# Nanobody variants against 4a-hydroxytetrahydrobiopterin dehydratase

The target is 4a-hydroxytetrahydrobiopterin dehydratase from Alphaproteobacteria.

Target sequence: MNEKLLSYFLENNWEVRSDNKTALKVFKFKDFKCAFSWMILLAFVSENQNHHPEWKNVYNKIEVTLTTHDLGMLSERDVNLAKEMDKEFEKYIQKV

Starting nanobody, numbered sequentially along the chain: QVQLQESGGGLVQAGGSLRLSCAASAAISSFYKLGWYRQAPGKERAAAAAAYSSGNTAAADSVKGRFTISRDNAKNTVYLQMNSLKPEDTAVYYCAASDPGGAYIDYWGQGTQVTVSS

The predicted pose of the binder on its target:
């Protein structure tokens, strides 16, 4: 279980901190409109999953921190939300 | 144009050690993430170890305690110290880097072969 959780985060540019208690990633967008629209979409996703991030938006960047507060550590719920965040973010960027 | 160049690969017996080096054409202090990925025969490329601009490091469970990532900012070089090597560590090892705010690996090296014989 923990090995699978760590693998997803490591593979997808999430920084696992505090001995597997939190995962952090910064998402950078073209502009504020893109960042905020992604944030709105993920707010609905978070509500549907009943699992919510700690996050901060400054202009075109959103810093996201995931943890399962009642456990005080990372869980499958954090990976499930991270997957949706990464999936939807792909729609806002174009790879070389 | 950032370029990453790996070196230090080779053939080593099980239980042995190798140190991989990755020289960058730009200041490595400017990256969000520096990492080592590996691709074993018939498998997908997977992350082995990473170092973040925060100073934090992470390693895959399969290499935790055996592989250590480090950096020398003055030499623009990141290292992977690989100890207690096993045949299953046989793979092409790639240096990788991400810019701040990036969701993906922005720069890849060409890879260096590590072969661990039993």
């Amino acid at each position: 279980m923990n090995e699978k959780l760590l693998s997803y985060f490591l593979e997808n540019n999430w920084e696992v901190r505090s001995d597997n208690k939190t995962a952090l990633k910064v998402f950078k967008f073209k502009d504020f409109k893109c960042a905020f629209s992604w944030m709105i979409l993920l707010a609905f996703v978070s509500e549907n999953q009943n699992h919510h991030p700690e996050w901060k938006n400054v202009y075109n960047k959103i810093e996201v921190t995931l943890t399962t507060h009642d456990l005080g550590m990372l869980s499958e719920r954090d990976v499930n939300l991270a997957k949706e965040m990464d999936k939807e973010f792909e729609k806002y960027i174009q790879k070389v | 144009q950032v370029q990453l160049q790996e070196s230090g690969g080779g053939l080593v017996q099980a239980g042995g050690s190798l140190r991989l080096s990755c020289a960058a054409s730009a200041a490595i202090s400017s990256f969000y993430k520096l990492g080592w990925y590996r691709q074993a025969p018939g498998k997908e490329r997977a992350a082995a170890a990473a170092a973040y601009s925060s100073g934090n490091t992470a390693a895959a469970d399969s290499v935790k305690g055996r592989f250590t990532i480090s950096r020398d900012n003055a030499k623009n070089t990141v290292y992977l110290q690989m100890n207690s090597l096993k045949p299953e560590d046989t793979a092409v090892y790639y240096c990788a880097a991400s810019d701040p705010g990036g969701a993906y690996i922005d720069y890849w090296g060409q890879g260096t072969q590590v072969t661990v014989s039993s």

All structures and outcomes here are computed predictions that no experiment has tested.

Variant 1. Three replacements, Y to H at position 52 (CDR2), S to N at position 98 and A to W at position 103 (both CDR3), are predicted to diminish binding. In the starting design, Y52 hydrogen-bonds to the backbone of target W14 and lies against E15, S98 hydrogen-bonds to target N13, and A103 rests on target F89. The variant has no reliable bound arrangement, so the loss cannot be traced to one replacement.

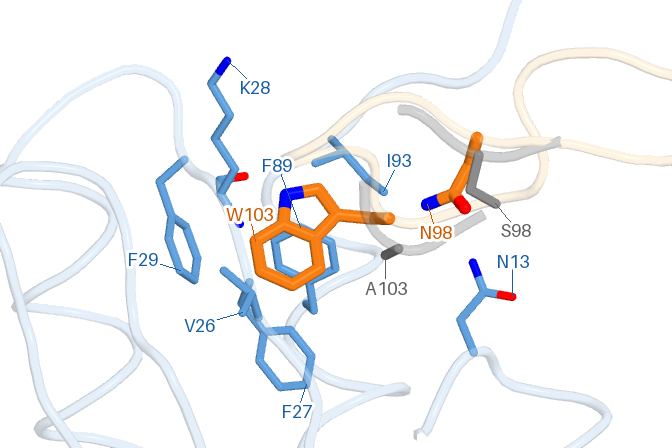
A103W and S98N overlaid on the parent's pose near target N13, K28 and F89, with old side chains gray, new ones orange and target residues blue. In every panel, a dashed line is a polar contact in that particular model; the text goes by what most predictions agree on, which may be fewer bonds.

Variant 2. With Y to N at position 52, A to L at position 58 (CDR2) and Y to N at position 104 (CDR3), computed binding stays about level. The nanobody shifts, N52 bonds to the backbone of target V16, and L58 packs against target L6 and V16. Position 104 gives up its contacts with target N13, E90 and I93, and N56 loses its bonds to target E15 and V16. Framework Y37 and R38 gain a hydrogen bond to target E11 and a salt bridge to target E3, respectively. Gains and losses appear to cancel, and the parent sequence is kept.

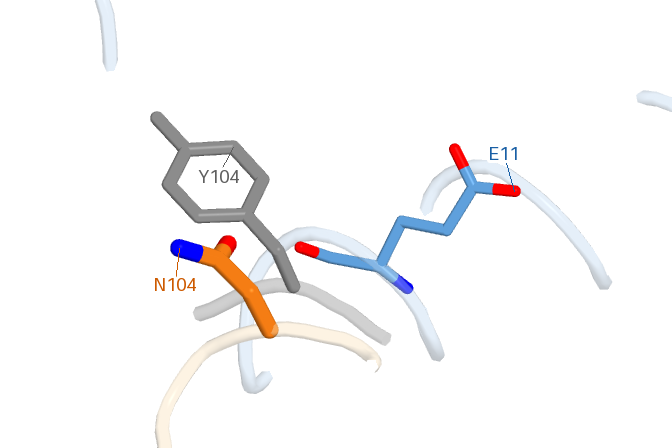
Y104N beside target E11, with the old binder superposed on the new pose.

Variant 3. N to D at position 56 (CDR2) makes the modelled interface deteriorate, leaving no dependable pose. The parent's N56 hydrogen-bonds to target E15 and the backbone of V16. Aspartate is nearly the same shape but lacks the amide's hydrogen-bond donor, and it would put a negative charge beside that glutamate, a likely cause of the loss.

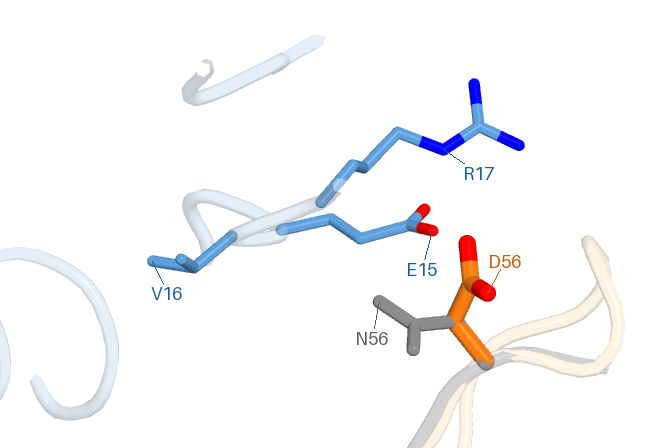
N56D overlaid on the parent's pose, with target E15, V16 and R17.

Variant 4. P to L at position 100 (CDR3) is predicted to boost binding. Proline only grazes target K28, whereas leucine packs against both K28 and V26. The longer nonpolar side chain probably covers the valine and the hydrocarbon part of the lysine better, outweighing a lost contact between binder Y104 and target I93. This variant becomes the parent sequence.

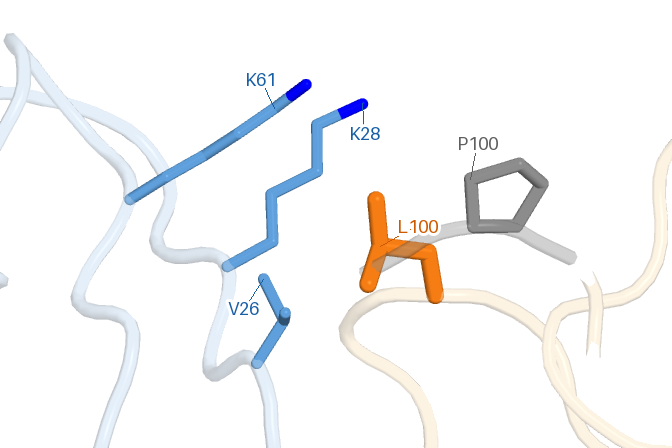
P100L with target V26, K28 and K61.

Variant 5. Computed binding goes down sharply with Y to W at position 52, N to P at position 56, L to Y at position 100 and I to F at position 105 (CDR3). No convincing complex emerges. Proline cannot donate N56's hydrogen bond to target E15, and tryptophan may crowd target W14 and E15, but neither is tested alone. The variant also alters the packing on target V26 and K28 and the light touch of I105 on target N13.

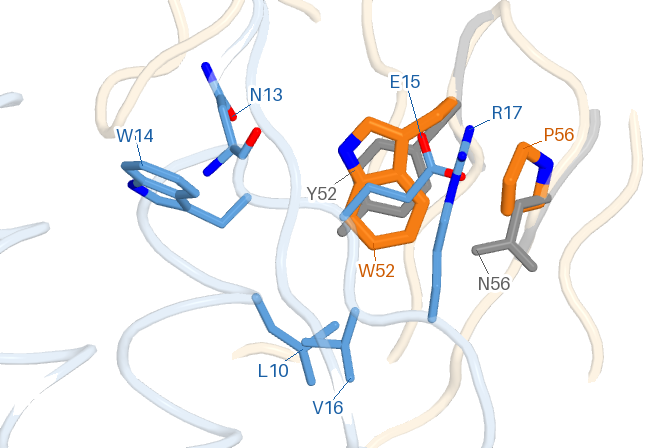
Y52W and N56P placed on the parent's pose along target N13 to R17.

Variant 6. Together, S to G at position 53 (CDR2), L to Y at position 100 and G to S at position 102 (CDR3) are predicted to be tolerated, without benefit. Position 53 has no lasting target contact in either form. Y100 only skims target V26 and K28, where leucine packs, while S102 gains a backbone hydrogen bond to target N13. These effects may offset each other, and the parent sequence stands.

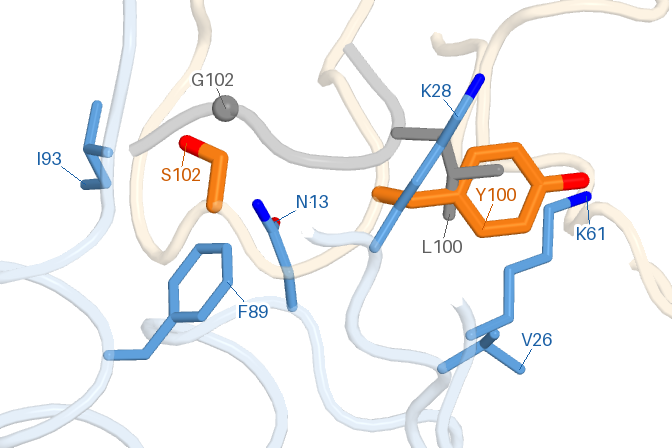
L100Y and G102S among target N13, V26, K28 and F89.

Variant 7. The modelled interface deteriorates severely after Y to S at position 52, S to T at position 54 (CDR2) and Y to V at position 104. Serine removes the ring that covers target W14 and E15, and threonine adds a methyl group where S54 bonds to E15. Valine replaces a tyrosine that in this parent reaches target D86. With no settled pose, the share of each is unknown.

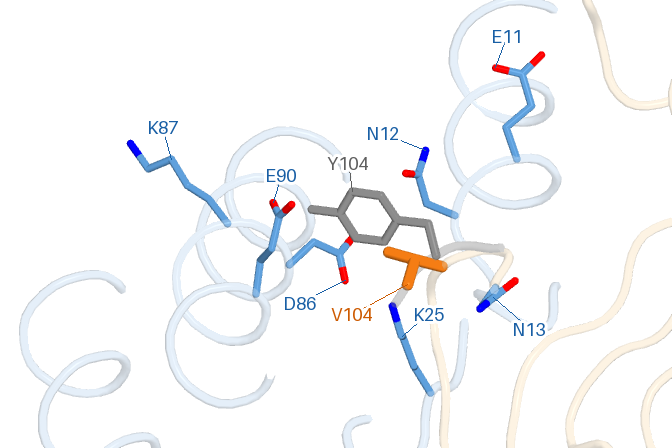
Y104V set on the parent's pose near target N12, N13, D86 and E90.

Variant 8. Y to G at position 104 is predicted to be advantageous. The tyrosine's packing and hydrogen bond with target D86 disappear, while the backbone hydrogen bond to target N13 survives. The contacts alone do not explain the gain, though shedding a bulky ring may let CDR3 settle more easily. G104 enters the parent sequence.

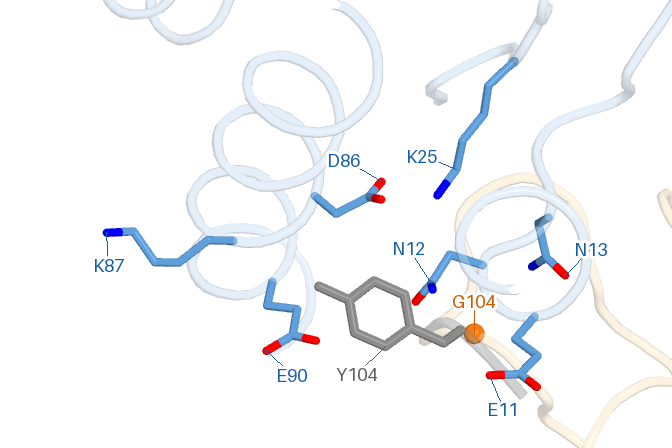
Y104G with target N12, N13, D86 and E90.

Variant 9. Combining Y to A at position 52, S to G at position 54 and N to I at position 56 is predicted to be highly damaging. All three parent residues contact target E15, and none of their replacements has a side chain that can hydrogen-bond. Stripping the glutamate of these partners plausibly explains why no credible pose is found.

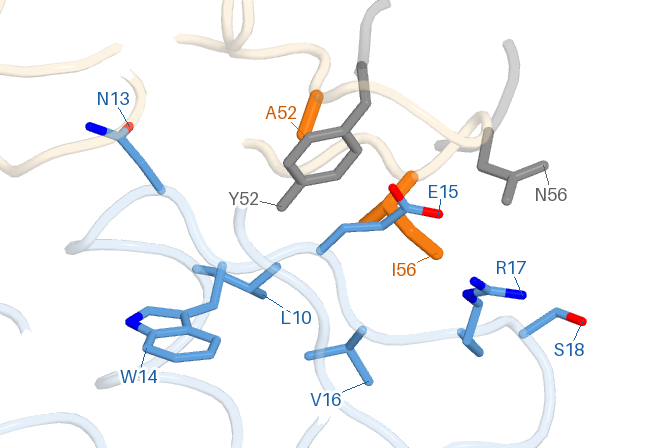
Y52A and N56I beside target W14, E15 and V16.

Variant 10. For G to K at position 101 (CDR3), computed binding goes down. Glycine sits lightly against target K28, F89 and I93, whereas lysine only brushes I93. A new hydrogen bond from the backbone of binder A103 to target K25 does not compensate. A long, positive side chain may fit poorly near K28 and the nonpolar F89.

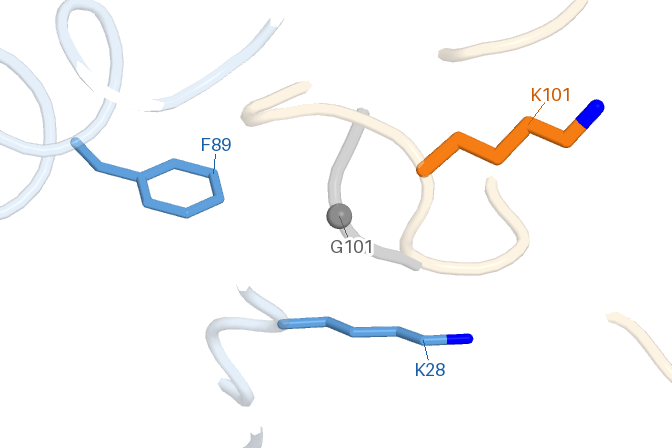
G101K next to target K28 and F89.

Variant 11. Y to R at position 32 (CDR1), N to Y at position 56 and G to E at position 101 are predicted to diminish binding greatly. The parent's Y32 packs on target N13 and V26 and bonds to the V26 backbone. The variant swaps this ring for a charge, puts bulk beside target E15 and adds another charge near target F89. Any of these could contribute, as the complex is too uncertain to inspect.

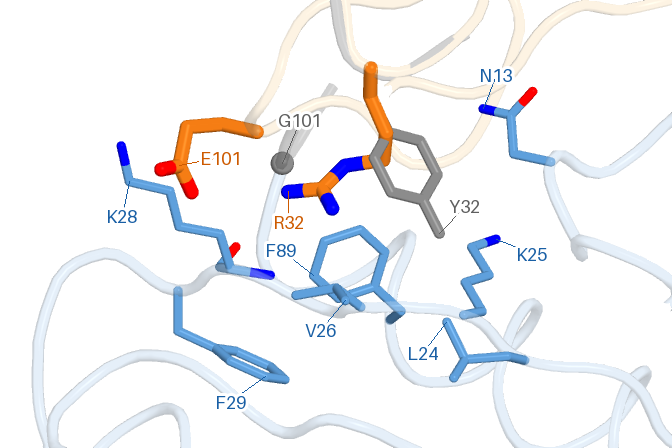
Y32R and G101E overlaid on the parent's pose near target N13, V26, K28 and F89.

Variant 12. Four replacements, Y to I at position 32, Y to R at position 52, N to D at position 56 and A to I at position 103, make the modelled interface deteriorate drastically. No trustworthy pose remains. D56 is already unfavorable alone in variant 3. Here the rings lying on target N13, V26, W14 and E15 also go, and the residue against target I93 grows.

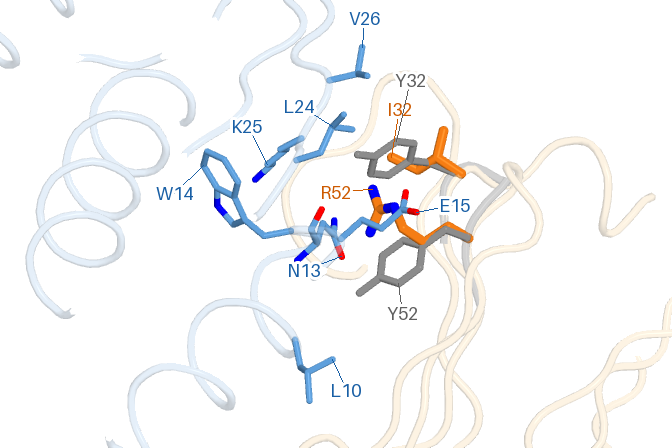
Y52R and Y32I placed on the parent's pose near target N13, W14, E15 and V26.

Variant 13. On its own, S to Y at position 54 is predicted to be very damaging, and the nanobody finds no well-defined position. Serine hydrogen-bonds to target E15 through a hydroxyl close to its own backbone. Tyrosine carries its hydroxyl much farther out on a rigid ring, which probably breaks that bond and crowds the site.

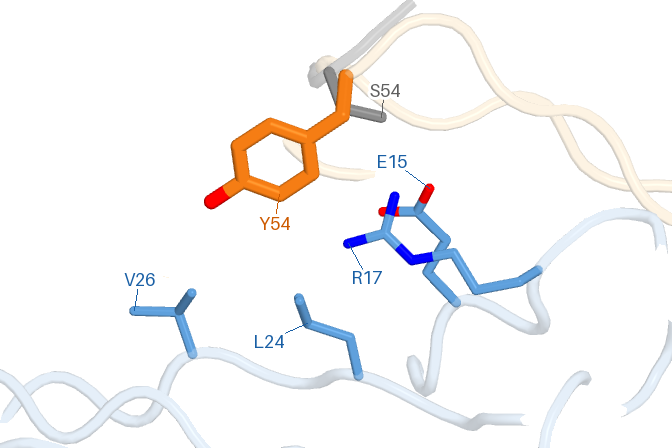
S54Y with target E15, R17, L24 and V26.

Variant 14. The modelled interface improves greatly with Y to F at position 52, D to Y at position 99 (CDR3) and G to N at position 104. F52 lacks the hydroxyl for bonding to the target W14 backbone but packs across N13, W14 and E15. Y99 lies on target V96, where aspartate has no steady partner. N104 keeps the backbone bond to target N13 and adds hydrogen bonds to N12 and the E11 backbone. Elsewhere, G101 forms a backbone-to-backbone bond with target Q94, and S98 releases target N13. The credit cannot be divided, and all three replacements join the parent sequence.

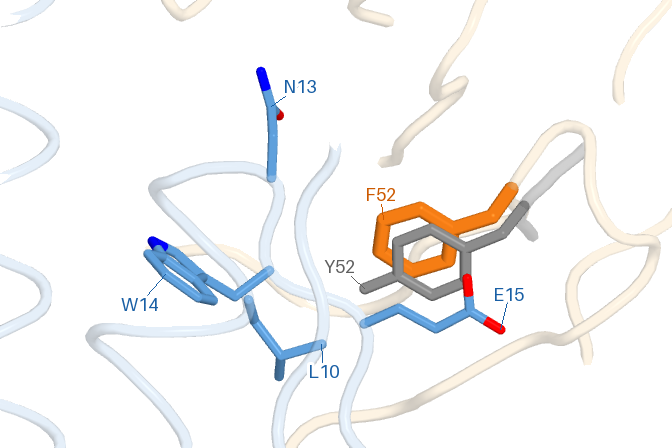
Y52F with target L10, N13, W14 and E15.

Variant 15. F to H at position 52 sends computed binding down steeply. Histidine keeps the packing on target E15 but loses N13 and W14. In CDR3, Y99 also leaves target V96, and N104 stops packing on target N12. The smaller, more polar ring apparently cannot do phenylalanine's job in this pose, so F52 stays.

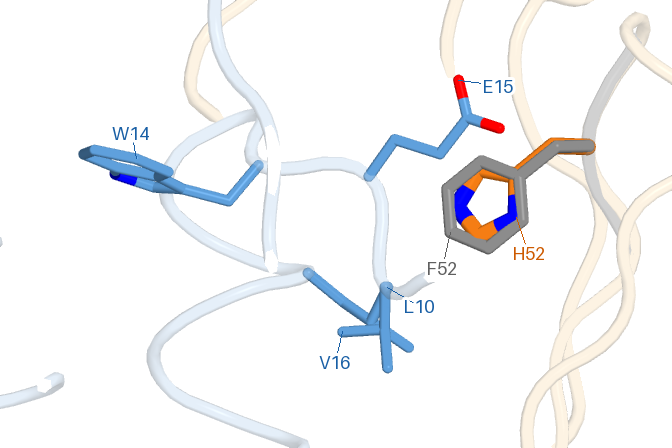
F52H near target L10, W14, E15 and V16, with the old binder superposed on the new pose.

Variant 16. K to Q at position 33 (CDR1), A to V at position 58, L to I at position 100 and A to L at position 103 are jointly predicted to boost binding. Q33 keeps the bond to the target L10 backbone but drops N13, and I100 keeps target V26 but drops K28. V58 packs on target L10 and V16, and L103 spreads over target D86, F89, E90 and I93 while its backbone bonds to K25. Both replace alanines that make only faint contact, so fuller nonpolar packing may underlie the gain. The pose also shifts: Y32 trades its bond to target V26 for one to E15, Y37 engages target L10, and A47 leaves target E11. All four replacements are carried forward.

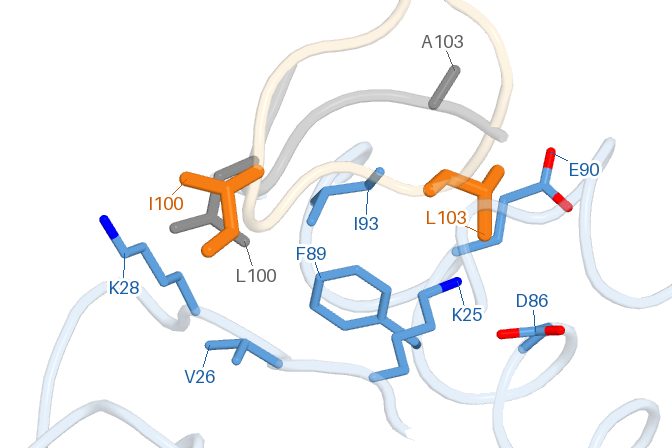
A103L and L100I near target V26, K28, F89 and I93, with the old binder superposed on the new pose.

Variant 16 is the best design overall, with a confidently modelled interface and much better predicted binding than the starting nanobody.

Final sequence: QVQLQESGGGLVQAGGSLRLSCAASAAISSFYQLGWYRQAPGKERAAAAAAFSSGNTVAADSVKGRFTISRDNAKNTVYLQMNSLKPEDTAVYYCAASYIGGLNIDYWGQGTQVTVSS

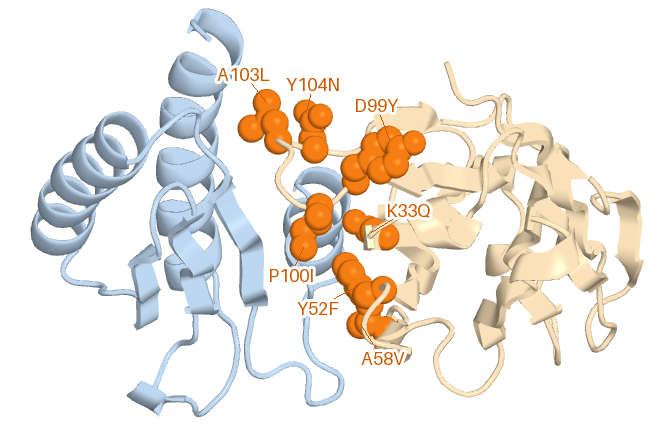
The whole final complex, with the target pale blue, the binder pale orange and side chains that differ from the start as orange spheres.

The predictions favor a binder that grips the target from L10 to V16. In CDR2, they favor phenylalanine at position 52, lying on target L10, W14 and E15, with small neutral hydrogen-bond donors, S54 and N56, facing E15. V58 adds nonpolar cover over target L10 and V16. In CDR1, Y32 contacts target N13 and E15, and Q33 bonds to the L10 backbone. The framework contributes too, with Y37, R45 and W108 around target E11, and R45 forming a salt bridge to it.

In CDR3, the predictions favor a medium aliphatic side chain at position 100 against target V26 and a glycine at position 101. Leucine at position 103 suits the target helix bearing F89 and I93, although it is tested only in combination. Target N13 takes hydrogen bonds from S98 and the loop's backbone, and position 104 does well without an aromatic ring.

The replacements to avoid, each unfavorable alone in the models, are histidine at position 52, tyrosine at 54, aspartate at 56 and lysine at 101. Every variant that replaces S54 or N56 has lower predicted binding, so these partners of target E15 are best left in place.